# Reshaping a minibinder against a putative tRNA methyltransferase

The starting design was a 64-residue minibinder that laid its second helix across a largely hydrophobic patch of its target, a putative tRNA (cytidine(34)-2'-O)-methyltransferase from Planctomycetota, possibly one domain of the full protein.

Target sequence: MADPYEPLLHVVLYQPEIPYNTGSVGRTCVAVGAKLWLVRPLGFQVDDHHLRRAGLDYWRHLAWEVVDDWAALGERLPLERAWMFTKYGDGGYLDASYARGDILVFGRESNGLPEELLANAQGRRLRIPTRPEVRSLNLSNSVAVAGYEALRQIGGGPV

Starting binder: DEDDEDDEPGPQSLLAAVLMVEVEDHPEATQDPEYRRAKAAYEARPNSLRANRRLLRAVEELMQ

Structure prediction before any mutation:
Amino acid sequence: MADPYEPLLHVVLYQPEIPYNTGSVGRTCVAVGAKLWLVRPLGFQVDDHHLRRAGLDYWRHLAWEVVDDWAALGERLPLERAWMFTKYGDGGYLDASYARGDILVFGRESNGLPEELLANAQGRRLRIPTRPEVRSLNLSNSVAVAGYEALRQIGGGPV
Amino acid sequence: DEDDEDDEPGPQSLLAAVLMVEVEDHPEATQDPEYRRAKAAYEARPNSLRANRRLLRAVEELMQ
Repeated sequence: MADPYEPLLHVVLYQPEIPYNTGSVGRTCVAVGAKLWLVRPLGFQVDDHHLRRAGLDYWRHLAWEVVDDWAALGERLPLERAWMFTKYGDGGYLDASYARGDILVFGRESNGLPEELLANAQGRRLRIPTRPEVRSLNLSNSVAVAGYEALRQIGGGPV
Repeated sequence: DEDDEDDEPGPQSLLAAVLMVEVEDHPEATQDPEYRRAKAAYEARPNSLRANRRLLRAVEELMQ
């Protein structure tokens, strides 16, 4: 279960567009002990009341919130230290040294993270390499790959 | 589908998506005939308010 005050990681979805991807990311976040952050605008409706009250197997264990924009997120998290996942990364996702409480940021399904955010993230832009036949992994797969590498580095992993 | 002519488009729902992800861990639920029909209707028209409500109702009944 993610500790909402002391999560292992923070996973940030910037303006996510496809609700199934976000649902699947939520499952991964529970599995690794991460808090999930959704930065508006979203491509889907969030019924927070029903989501929190439903007797869902995994989602009830998820620490998550929605914030209005990147600036609002920055009031909550030290974004100057966030890892920004992009195909234009300065290095590979294996090259980062992950620590507890680190922030992993993933972009929109259609066009990733905006150039303005990436311009301010020199040295913190990470790539998940793929063969040339695909442009990138699905959002939920990217979160799983990066999240489990961070977990591998930080702790002993799930026991 | 019998309801499509009156159906108004709406935004897709995170709740419906989360419920589908959860139900897929329950093999008994995934074989339920109404769930299968509701899921197919939702996947065909994810922005349909009627399809979203049908899926939500089907999942809620199975998870109670």

At one end of that helix, the binder's Gln12 and Leu14 formed backbone hydrogen bonds with the target's Gln45. The middle rested on the target's Pro19, Tyr20, Leu51 and Trp59, and the far end approached its Leu56, Asp57 and Tyr58. Just beyond, the binder's Asp25 made a salt bridge to the target's Arg27.

Every structure and binding outcome here came from prediction, and none was measured. At each step, we'll compare a variant with the incumbent, the best design up to then. Substitutions always refer to the binder.

## Step 1: p.Glu22Ala

The substitution p.Glu22Ala was predicted to strengthen binding, and it became the incumbent. Late in the second helix, Glu22 had touched the target's Leu56, Asp57 and Tyr58 and hydrogen-bonded to the Asp57 backbone, but it also put two negative charges close together. Alanine kept only the Tyr58 contact. Relief from repulsion probably outweighed what was lost.

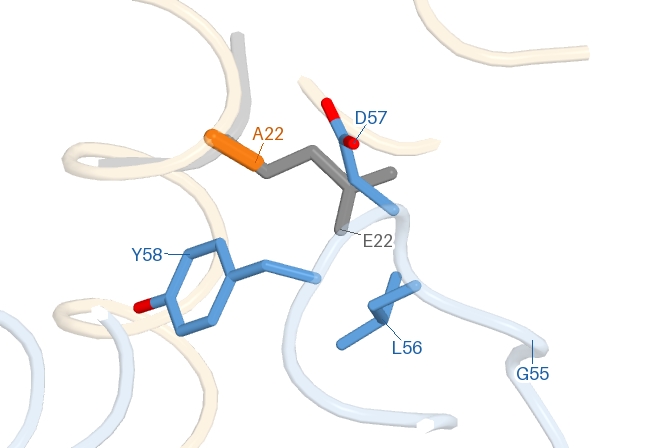
The site of p.Glu22Ala near the target's Leu56, Asp57 and Tyr58, with the old side chain gray, the new one orange and target residues blue. In every panel, a dashed line is a polar contact in that particular model; the description keeps to bonds found in a majority of the models.

## Step 2: p.Ala22Arg

With p.Ala22Arg, predicted binding weakened, so alanine stayed. You might expect a positive charge to suit the target's Asp57, yet the variant could not be placed reliably. Perhaps this spot against the target's Tyr58 tolerated charge of either sign poorly.

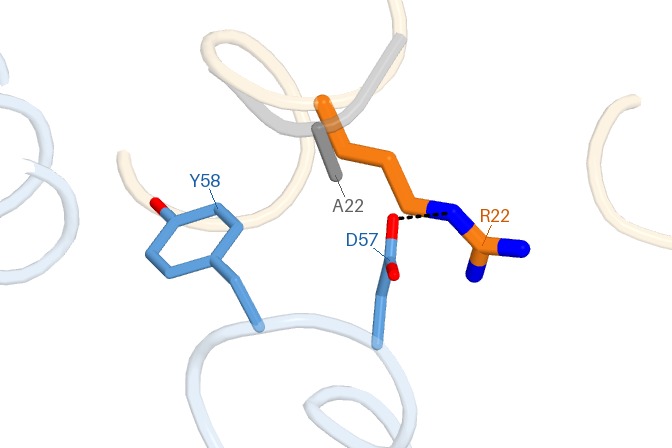
A close view of p.Ala22Arg with the target's Asp57 and Tyr58.

## Step 3: p.Leu14Arg

Next came p.Leu14Arg, which was predicted to weaken binding greatly and was dropped. Leu14 had sat in a pocket formed by the target's Thr22, Phe44, Val46, Leu51 and Trp59. Arginine yielded no dependable complex, plausibly because burying a charge among such nonpolar groups is costly.

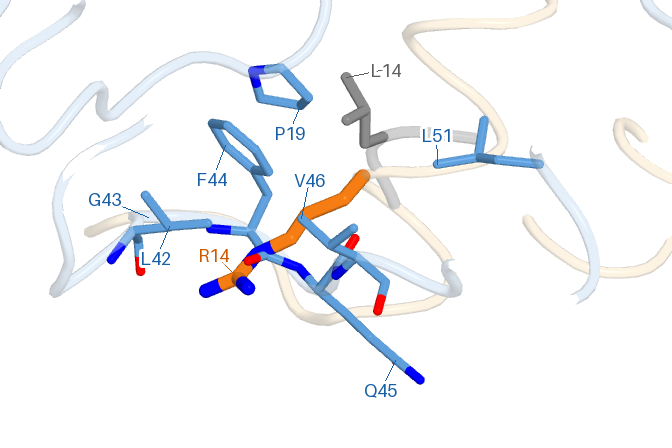
The p.Leu14Arg variant laid onto the earlier pose, near the target's Phe44, Val46 and Leu51.

## Step 4: p.Pro9Glu/p.Ala22Met/p.Asp32Asn/p.Met63Arg

Together, p.Pro9Glu/p.Ala22Met/p.Asp32Asn/p.Met63Arg were predicted to strengthen binding, and all were carried forward. Met22 reached the target's Leu56 and Asp57 as well as Tyr58, restoring glutamate's coverage without its charge. In the fifth helix, Met63 had only grazed the target's Asp57, whereas Arg63 hydrogen-bonded to its Gly55 backbone.

Loop positions 9 and 32 made no lasting target contact before or after. Elsewhere, the binder's Leu14 picked up the target's Pro19, and the binder's His26 lost a hydrogen bond to Asp57. We can't credit any one substitution.

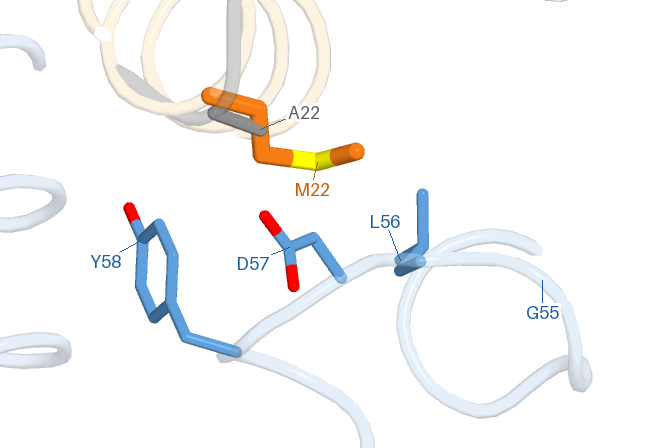
The p.Ala22Met substitution beside the target's Leu56, Asp57 and Tyr58.

## Step 5: p.Gln12Met

Predicted binding weakened with p.Gln12Met, and glutamine was retained. In the loop before the second helix, both residues lay against the target's Pro19 and made the backbone hydrogen bond to its Gln45. The contacts therefore left this result unexplained.

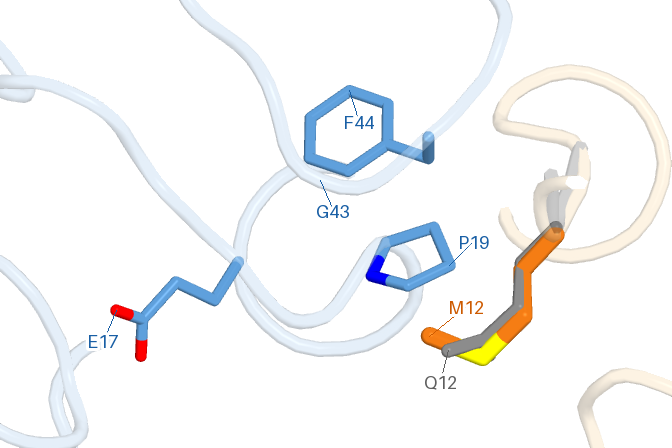
Position 12 in p.Gln12Met, with the target's Pro19 and Phe44.

## Step 6: p.Asn47Pro

The loop substitution p.Asn47Pro was predicted to weaken binding severely and was discarded. Asn47 had no persistent contact with the target, yet the variant lacked a credible bound arrangement. Proline restricts the backbone and removes its amide hydrogen, so it may have disturbed the binder's own fold.

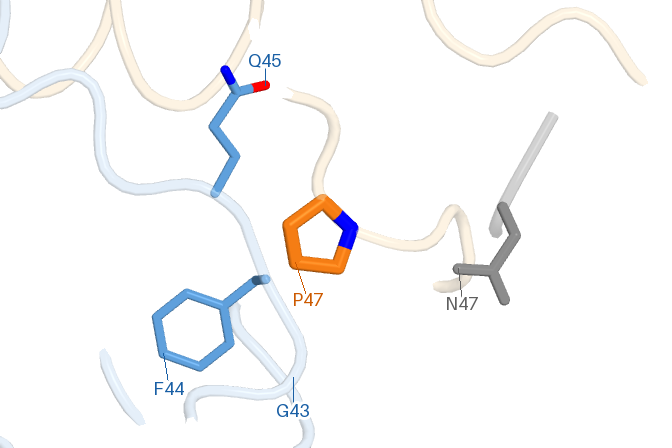
The p.Asn47Pro variant superimposed on the earlier pose, with the target's Gly43, Phe44 and Gln45.

## Step 7: p.Arg63Leu

Predicted binding was essentially unchanged by p.Arg63Leu, and the incumbent stood. Leucine gave up the hydrogen bond to the target's Gly55 and found no regular partner. The binder's Leu14 and Val18 also lost touch with the target's Pro19 and Leu51, respectively. Arginine's hydrogen bond thus seemed dispensable.

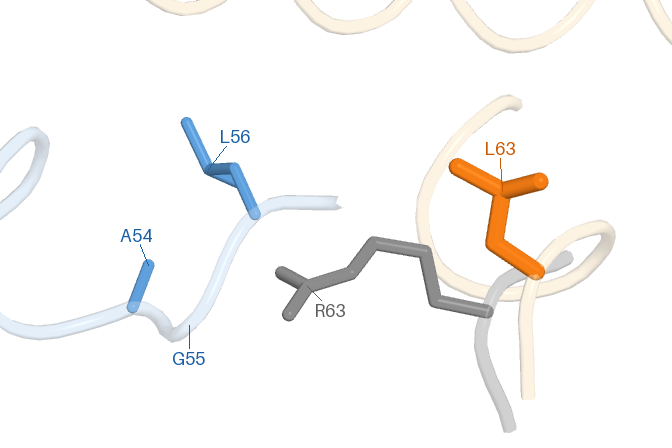
The p.Arg63Leu substitution alongside the target's Ala54, Gly55 and Leu56.

## Step 8: p.Ala17His

For p.Ala17His, the prediction was much weaker binding, so alanine remained. Ala17 had pressed its methyl group from the second helix against the target's Pro19. With histidine, no trustworthy complex emerged, suggesting there was too little room for a ring.

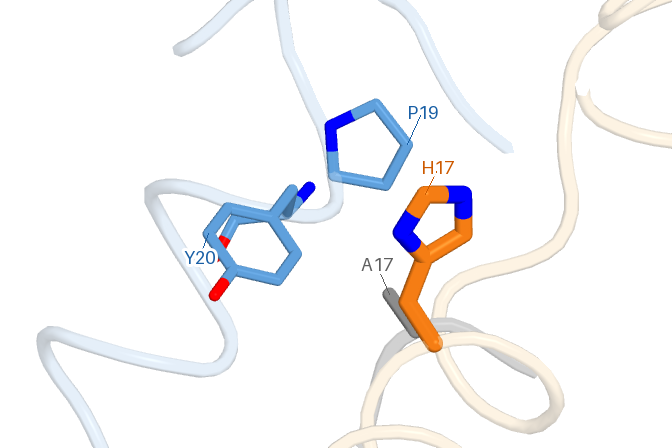
A close view of p.Ala17His with the target's Pro19 and Tyr20.

## Step 9: p.Asp25Leu

Introducing p.Asp25Leu left predicted binding about level, and it was not adopted. Aspartate's salt bridge to the target's Arg27 gave way to leucine resting against that same residue. Arginine offers both a charged tip and a hydrocarbon stem, so one interaction may have replaced the other.

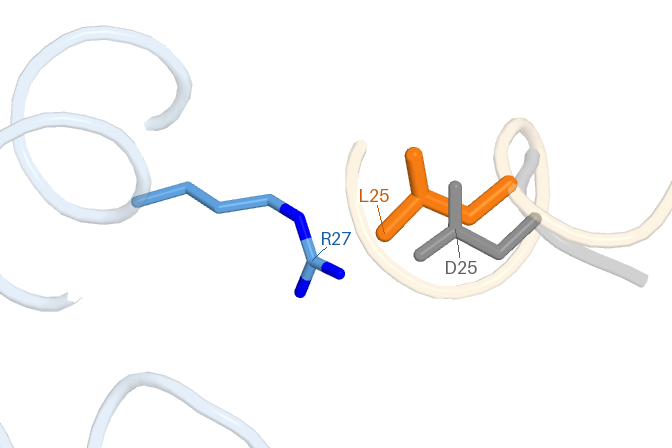
The p.Asp25Leu substitution next to the target's Arg27.

## Step 10: p.Leu14Trp

The substitution p.Leu14Trp was predicted to weaken binding, and leucine kept its place. Tryptophan preserved the pocket contacts, reached the target's Leu38 and Trp64, and hydrogen-bonded to its Pro19 backbone. Meanwhile, the binder's Leu15 gained the target's His50, but its Val21 lost the target's Tyr58. The larger ring may have nudged the helix, showing how extra contacts can accompany a poorer fit.

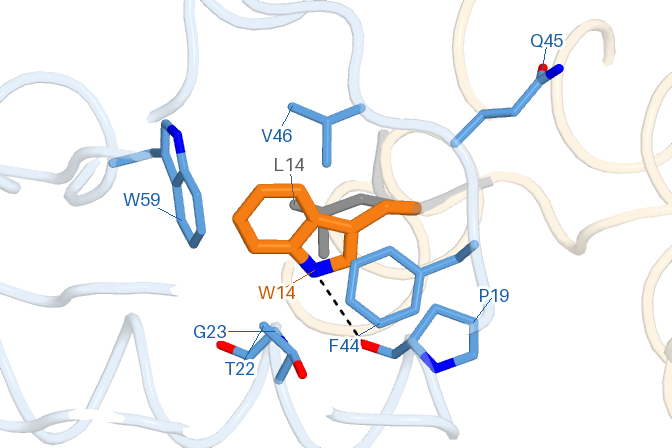
The p.Leu14Trp substitution among the target's Pro19, Thr22, Phe44, Val46 and Trp59.

## Step 11: p.Leu19His

With p.Leu19His, predicted binding strengthened, giving a new incumbent. By this stage Leu19, in the second helix, only brushed the target's Leu56, while histidine settled against it. A flat, partly polar ring may have suited the edge of this hydrophobic patch.

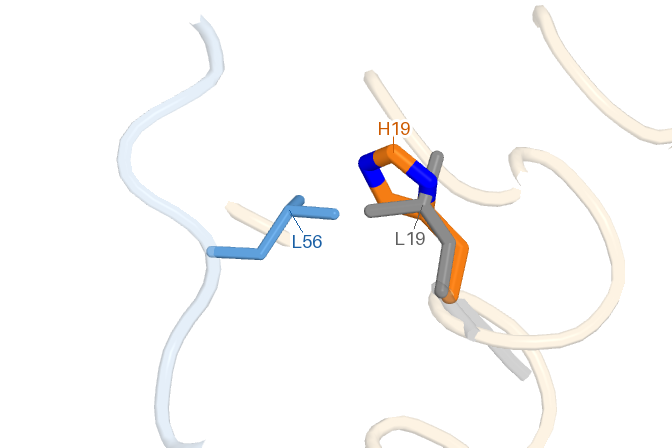
The p.Leu19His substitution beside the target's Leu56.

## Step 12: p.Val18Ala/p.Met22Ile/p.Glu24Tyr/p.Arg63Tyr

The combination p.Val18Ala/p.Met22Ile/p.Glu24Tyr/p.Arg63Tyr was predicted to weaken binding sharply and was set aside. Val18 had covered the target's Leu56 and Trp59, and Met22 its Leu56, Asp57 and Tyr58. Glu24 had skimmed the target's Tyr20, and Arg63 had bonded to its Gly55. The variant found no convincing placement. Shrinking Val18 or branching position 22 could have spoiled the fit, but this step couldn't separate the causes.

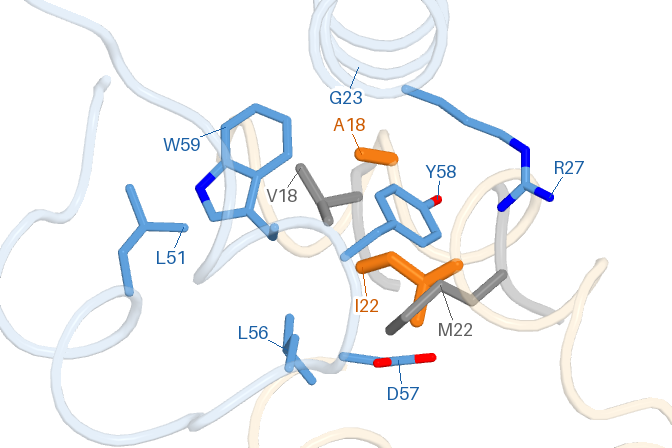
The p.Val18Ala and p.Met22Ile substitutions with the target's Leu51, Leu56, Tyr58 and Trp59.

## Step 13: p.Leu15Met/p.His19Arg/p.Met20Arg/p.Glu24Asn

Under p.Leu15Met/p.His19Arg/p.Met20Arg/p.Glu24Asn, predicted binding became far weaker, and none was kept. Leu15, His19 and Met20 had met the target's Leu51, Leu56 and Tyr20, respectively, with Glu24 at the fringe of Tyr20. The new complex was too uncertain to interpret. Adding positive charge against hydrophobic partners was one possible cause, though no substitution could be singled out.

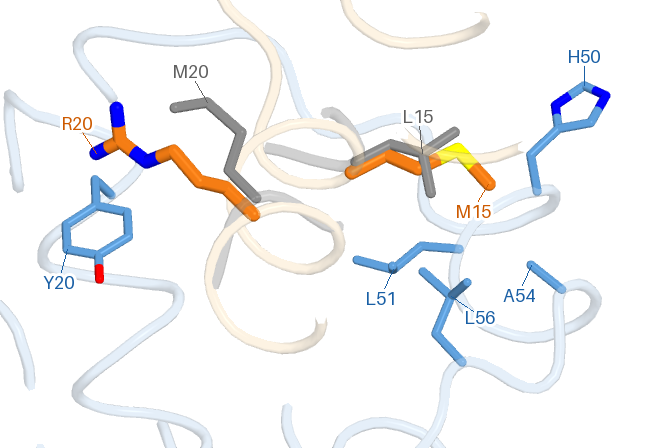
The p.Leu15Met and p.Met20Arg substitutions with the target's Tyr20, His50 and Leu51.

## Step 14: p.Val21Ile

The substitution p.Val21Ile made no clear difference to predicted binding, so valine stayed. Both residues reached from the second helix to the target's Tyr20, Gly23 and Tyr58. Isoleucine added the target's Ser24 but lacked valine's backbone hydrogen bond to its Arg27, apparently an even trade.

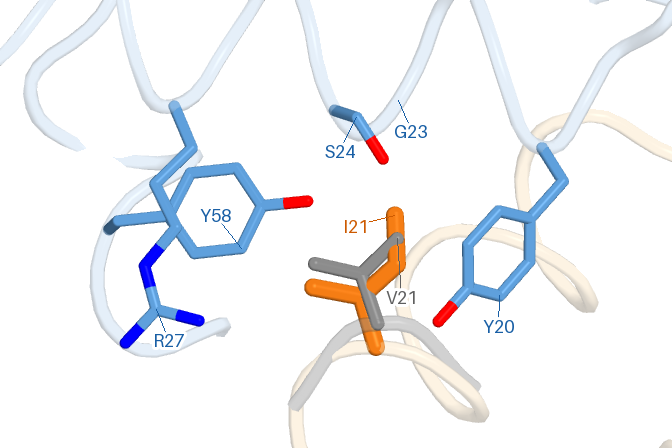
The p.Val21Ile substitution among the target's Tyr20, Gly23, Ser24, Arg27 and Tyr58.

## Step 15: p.Ser13Ala

Weaker binding was predicted for p.Ser13Ala, which was rejected. Ser13 had scarcely met the target's Pro19 and Gln45. Ala13 formed a backbone hydrogen bond with Gln45, but the binder's Gln12 lost its own, along with its Pro19 contact. New contacts from the binder's Leu15 to the target's Leu56, and from Val21 to the target's Ser24 and Arg27, evidently didn't compensate. Serine often caps the start of a helix and may have organized this junction.

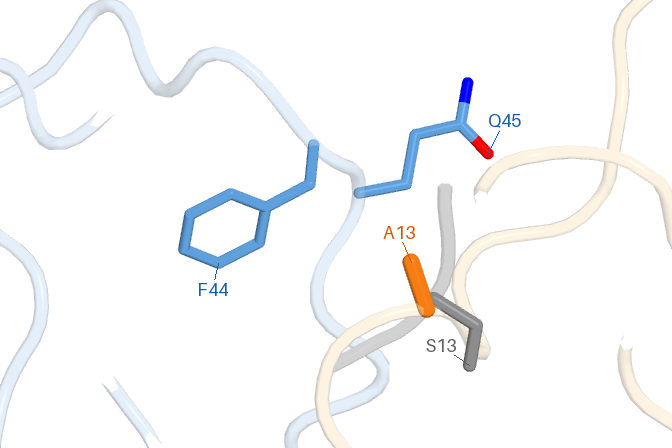
The p.Ser13Ala substitution near the target's Phe44 and Gln45.

## Step 16: p.His26Trp

The substitution p.His26Trp was predicted to strengthen binding and joined the incumbent. In the loop after the second helix, histidine no longer had a stable target contact, and tryptophan merely grazed the target's Asp57. However, the binder's Val21 gained the target's Ser24 and Arg27, and its Glu24 hydrogen-bonded to the target's Tyr20. The benefit may have been indirect, through better seating of the helix.

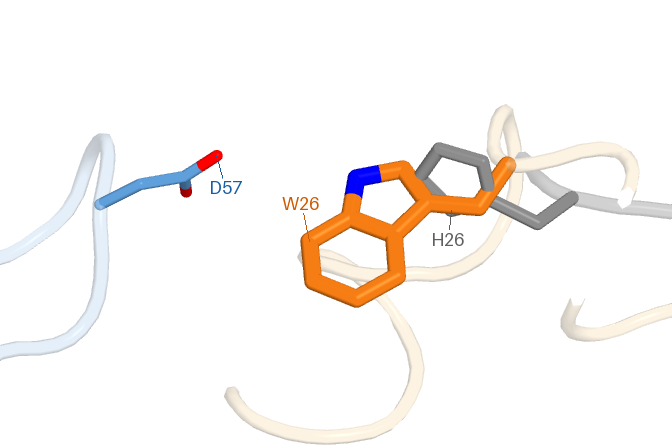
The p.His26Trp substitution with the target's Asp57.

## Step 17: p.Gln12Thr

With p.Gln12Thr, predicted binding weakened, leaving glutamine in place. Like methionine earlier, threonine kept the contact with the target's Pro19 and the backbone bond to its Gln45. Glutamine was preferred over both a nonpolar and a small polar replacement, for reasons the contacts didn't reveal.

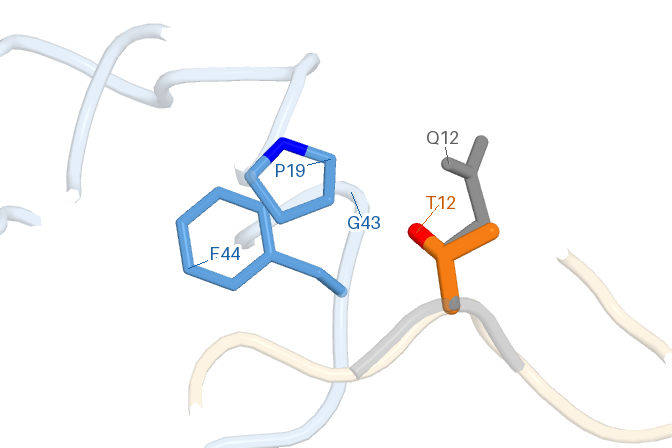
Position 12 in p.Gln12Thr, with the target's Pro19, Gly43 and Phe44.

## Step 18: p.Met22Ile

On its own, p.Met22Ile was predicted to weaken binding greatly, and methionine was retained. Isoleucine still touched the target's Leu56, Asp57 and Tyr58, and the binder's Pro11 gained the target's Phe44. But the binder's Val18, Val21 and Glu24 lost their links to the target's Tyr58, Arg27 and Tyr20, respectively. Branching next to the backbone may have shifted the helix, and may also have contributed in step 12.

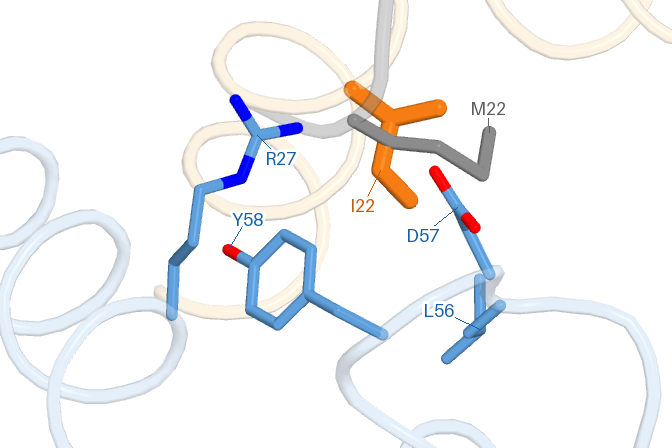
The p.Met22Ile substitution with the target's Arg27, Leu56, Asp57 and Tyr58.

## Step 19: p.Val18Ile

Predicted binding held roughly steady with p.Val18Ile, and the incumbent was unchanged. Isoleucine kept the target's Leu56, Tyr58 and Trp59 but lost Leu51. The binder's Met22 also parted from Leu56 and Tyr58, and its Arg63 from the target's Ala54 backbone. The extra carbon seemed to redistribute the packing without improving it.

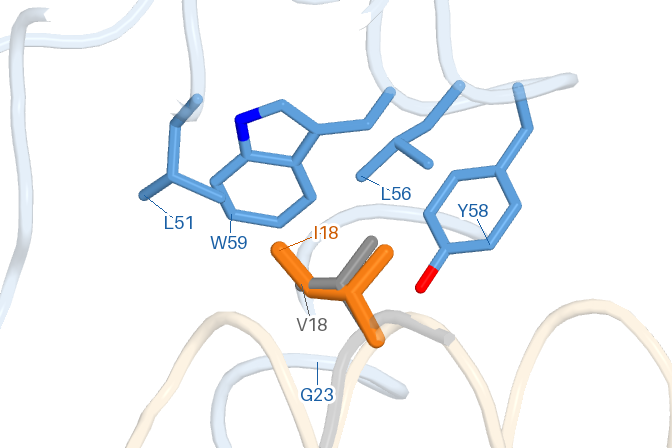
The p.Val18Ile substitution among the target's Leu51, Leu56, Tyr58 and Trp59.

## The resulting design

The best design overall came from step 16 and differed from the start by p.Pro9Glu/p.Leu19His/p.Glu22Met/p.His26Trp/p.Asp32Asn/p.Met63Arg. It was predicted to bind far more strongly than the starting design, with a confidently modelled interface.

Final binder: DEDDEDDEEGPQSLLAAVHMVMVEDWPEATQNPEYRRAKAAYEARPNSLRANRRLLRAVEELRQ

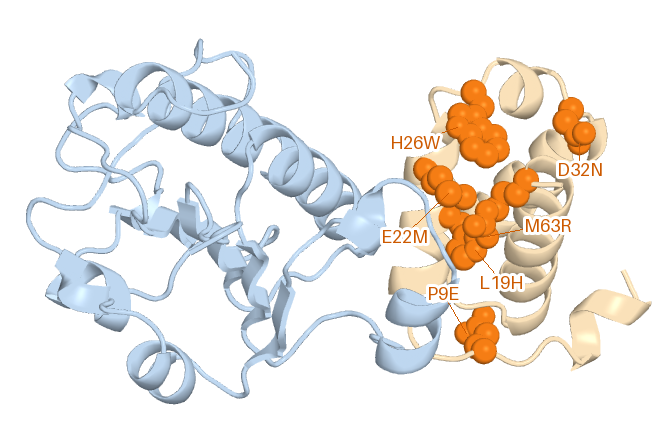
The whole final complex, with the target pale blue, the binder pale orange and side chains differing from the start as orange spheres.

## What this target wants from a binder

The predictions favored a closely fitted helix along the target's hydrophobic patch. Binder position 14 suited leucine, rather than a charge or a bulky ring, in the pocket around the target's Phe44, Val46, Leu51 and Trp59. Position 17 suited small alanine against the target's Pro19, while 18 and 21 accepted valine or isoleucine. Leu15 and Met20 completed this face, though neither was tested alone.

Beside the target's Leu56, Asp57 and Tyr58, the predictions favored histidine at binder position 19 and an uncharged, unbranched residue at 22. Flanking the helix, they preferred the binder's Gln12 and Ser13 near the backbone pairing with the target's Gln45, and tryptophan at 26. Positions 25 and 63 were more forgiving, each accepting leucine. The changes to avoid, on these predictions, were charge at 14 or 22, extra bulk at 14 or 17, isoleucine at 22, and proline at 47, even though that loop position made no lasting contact with the target.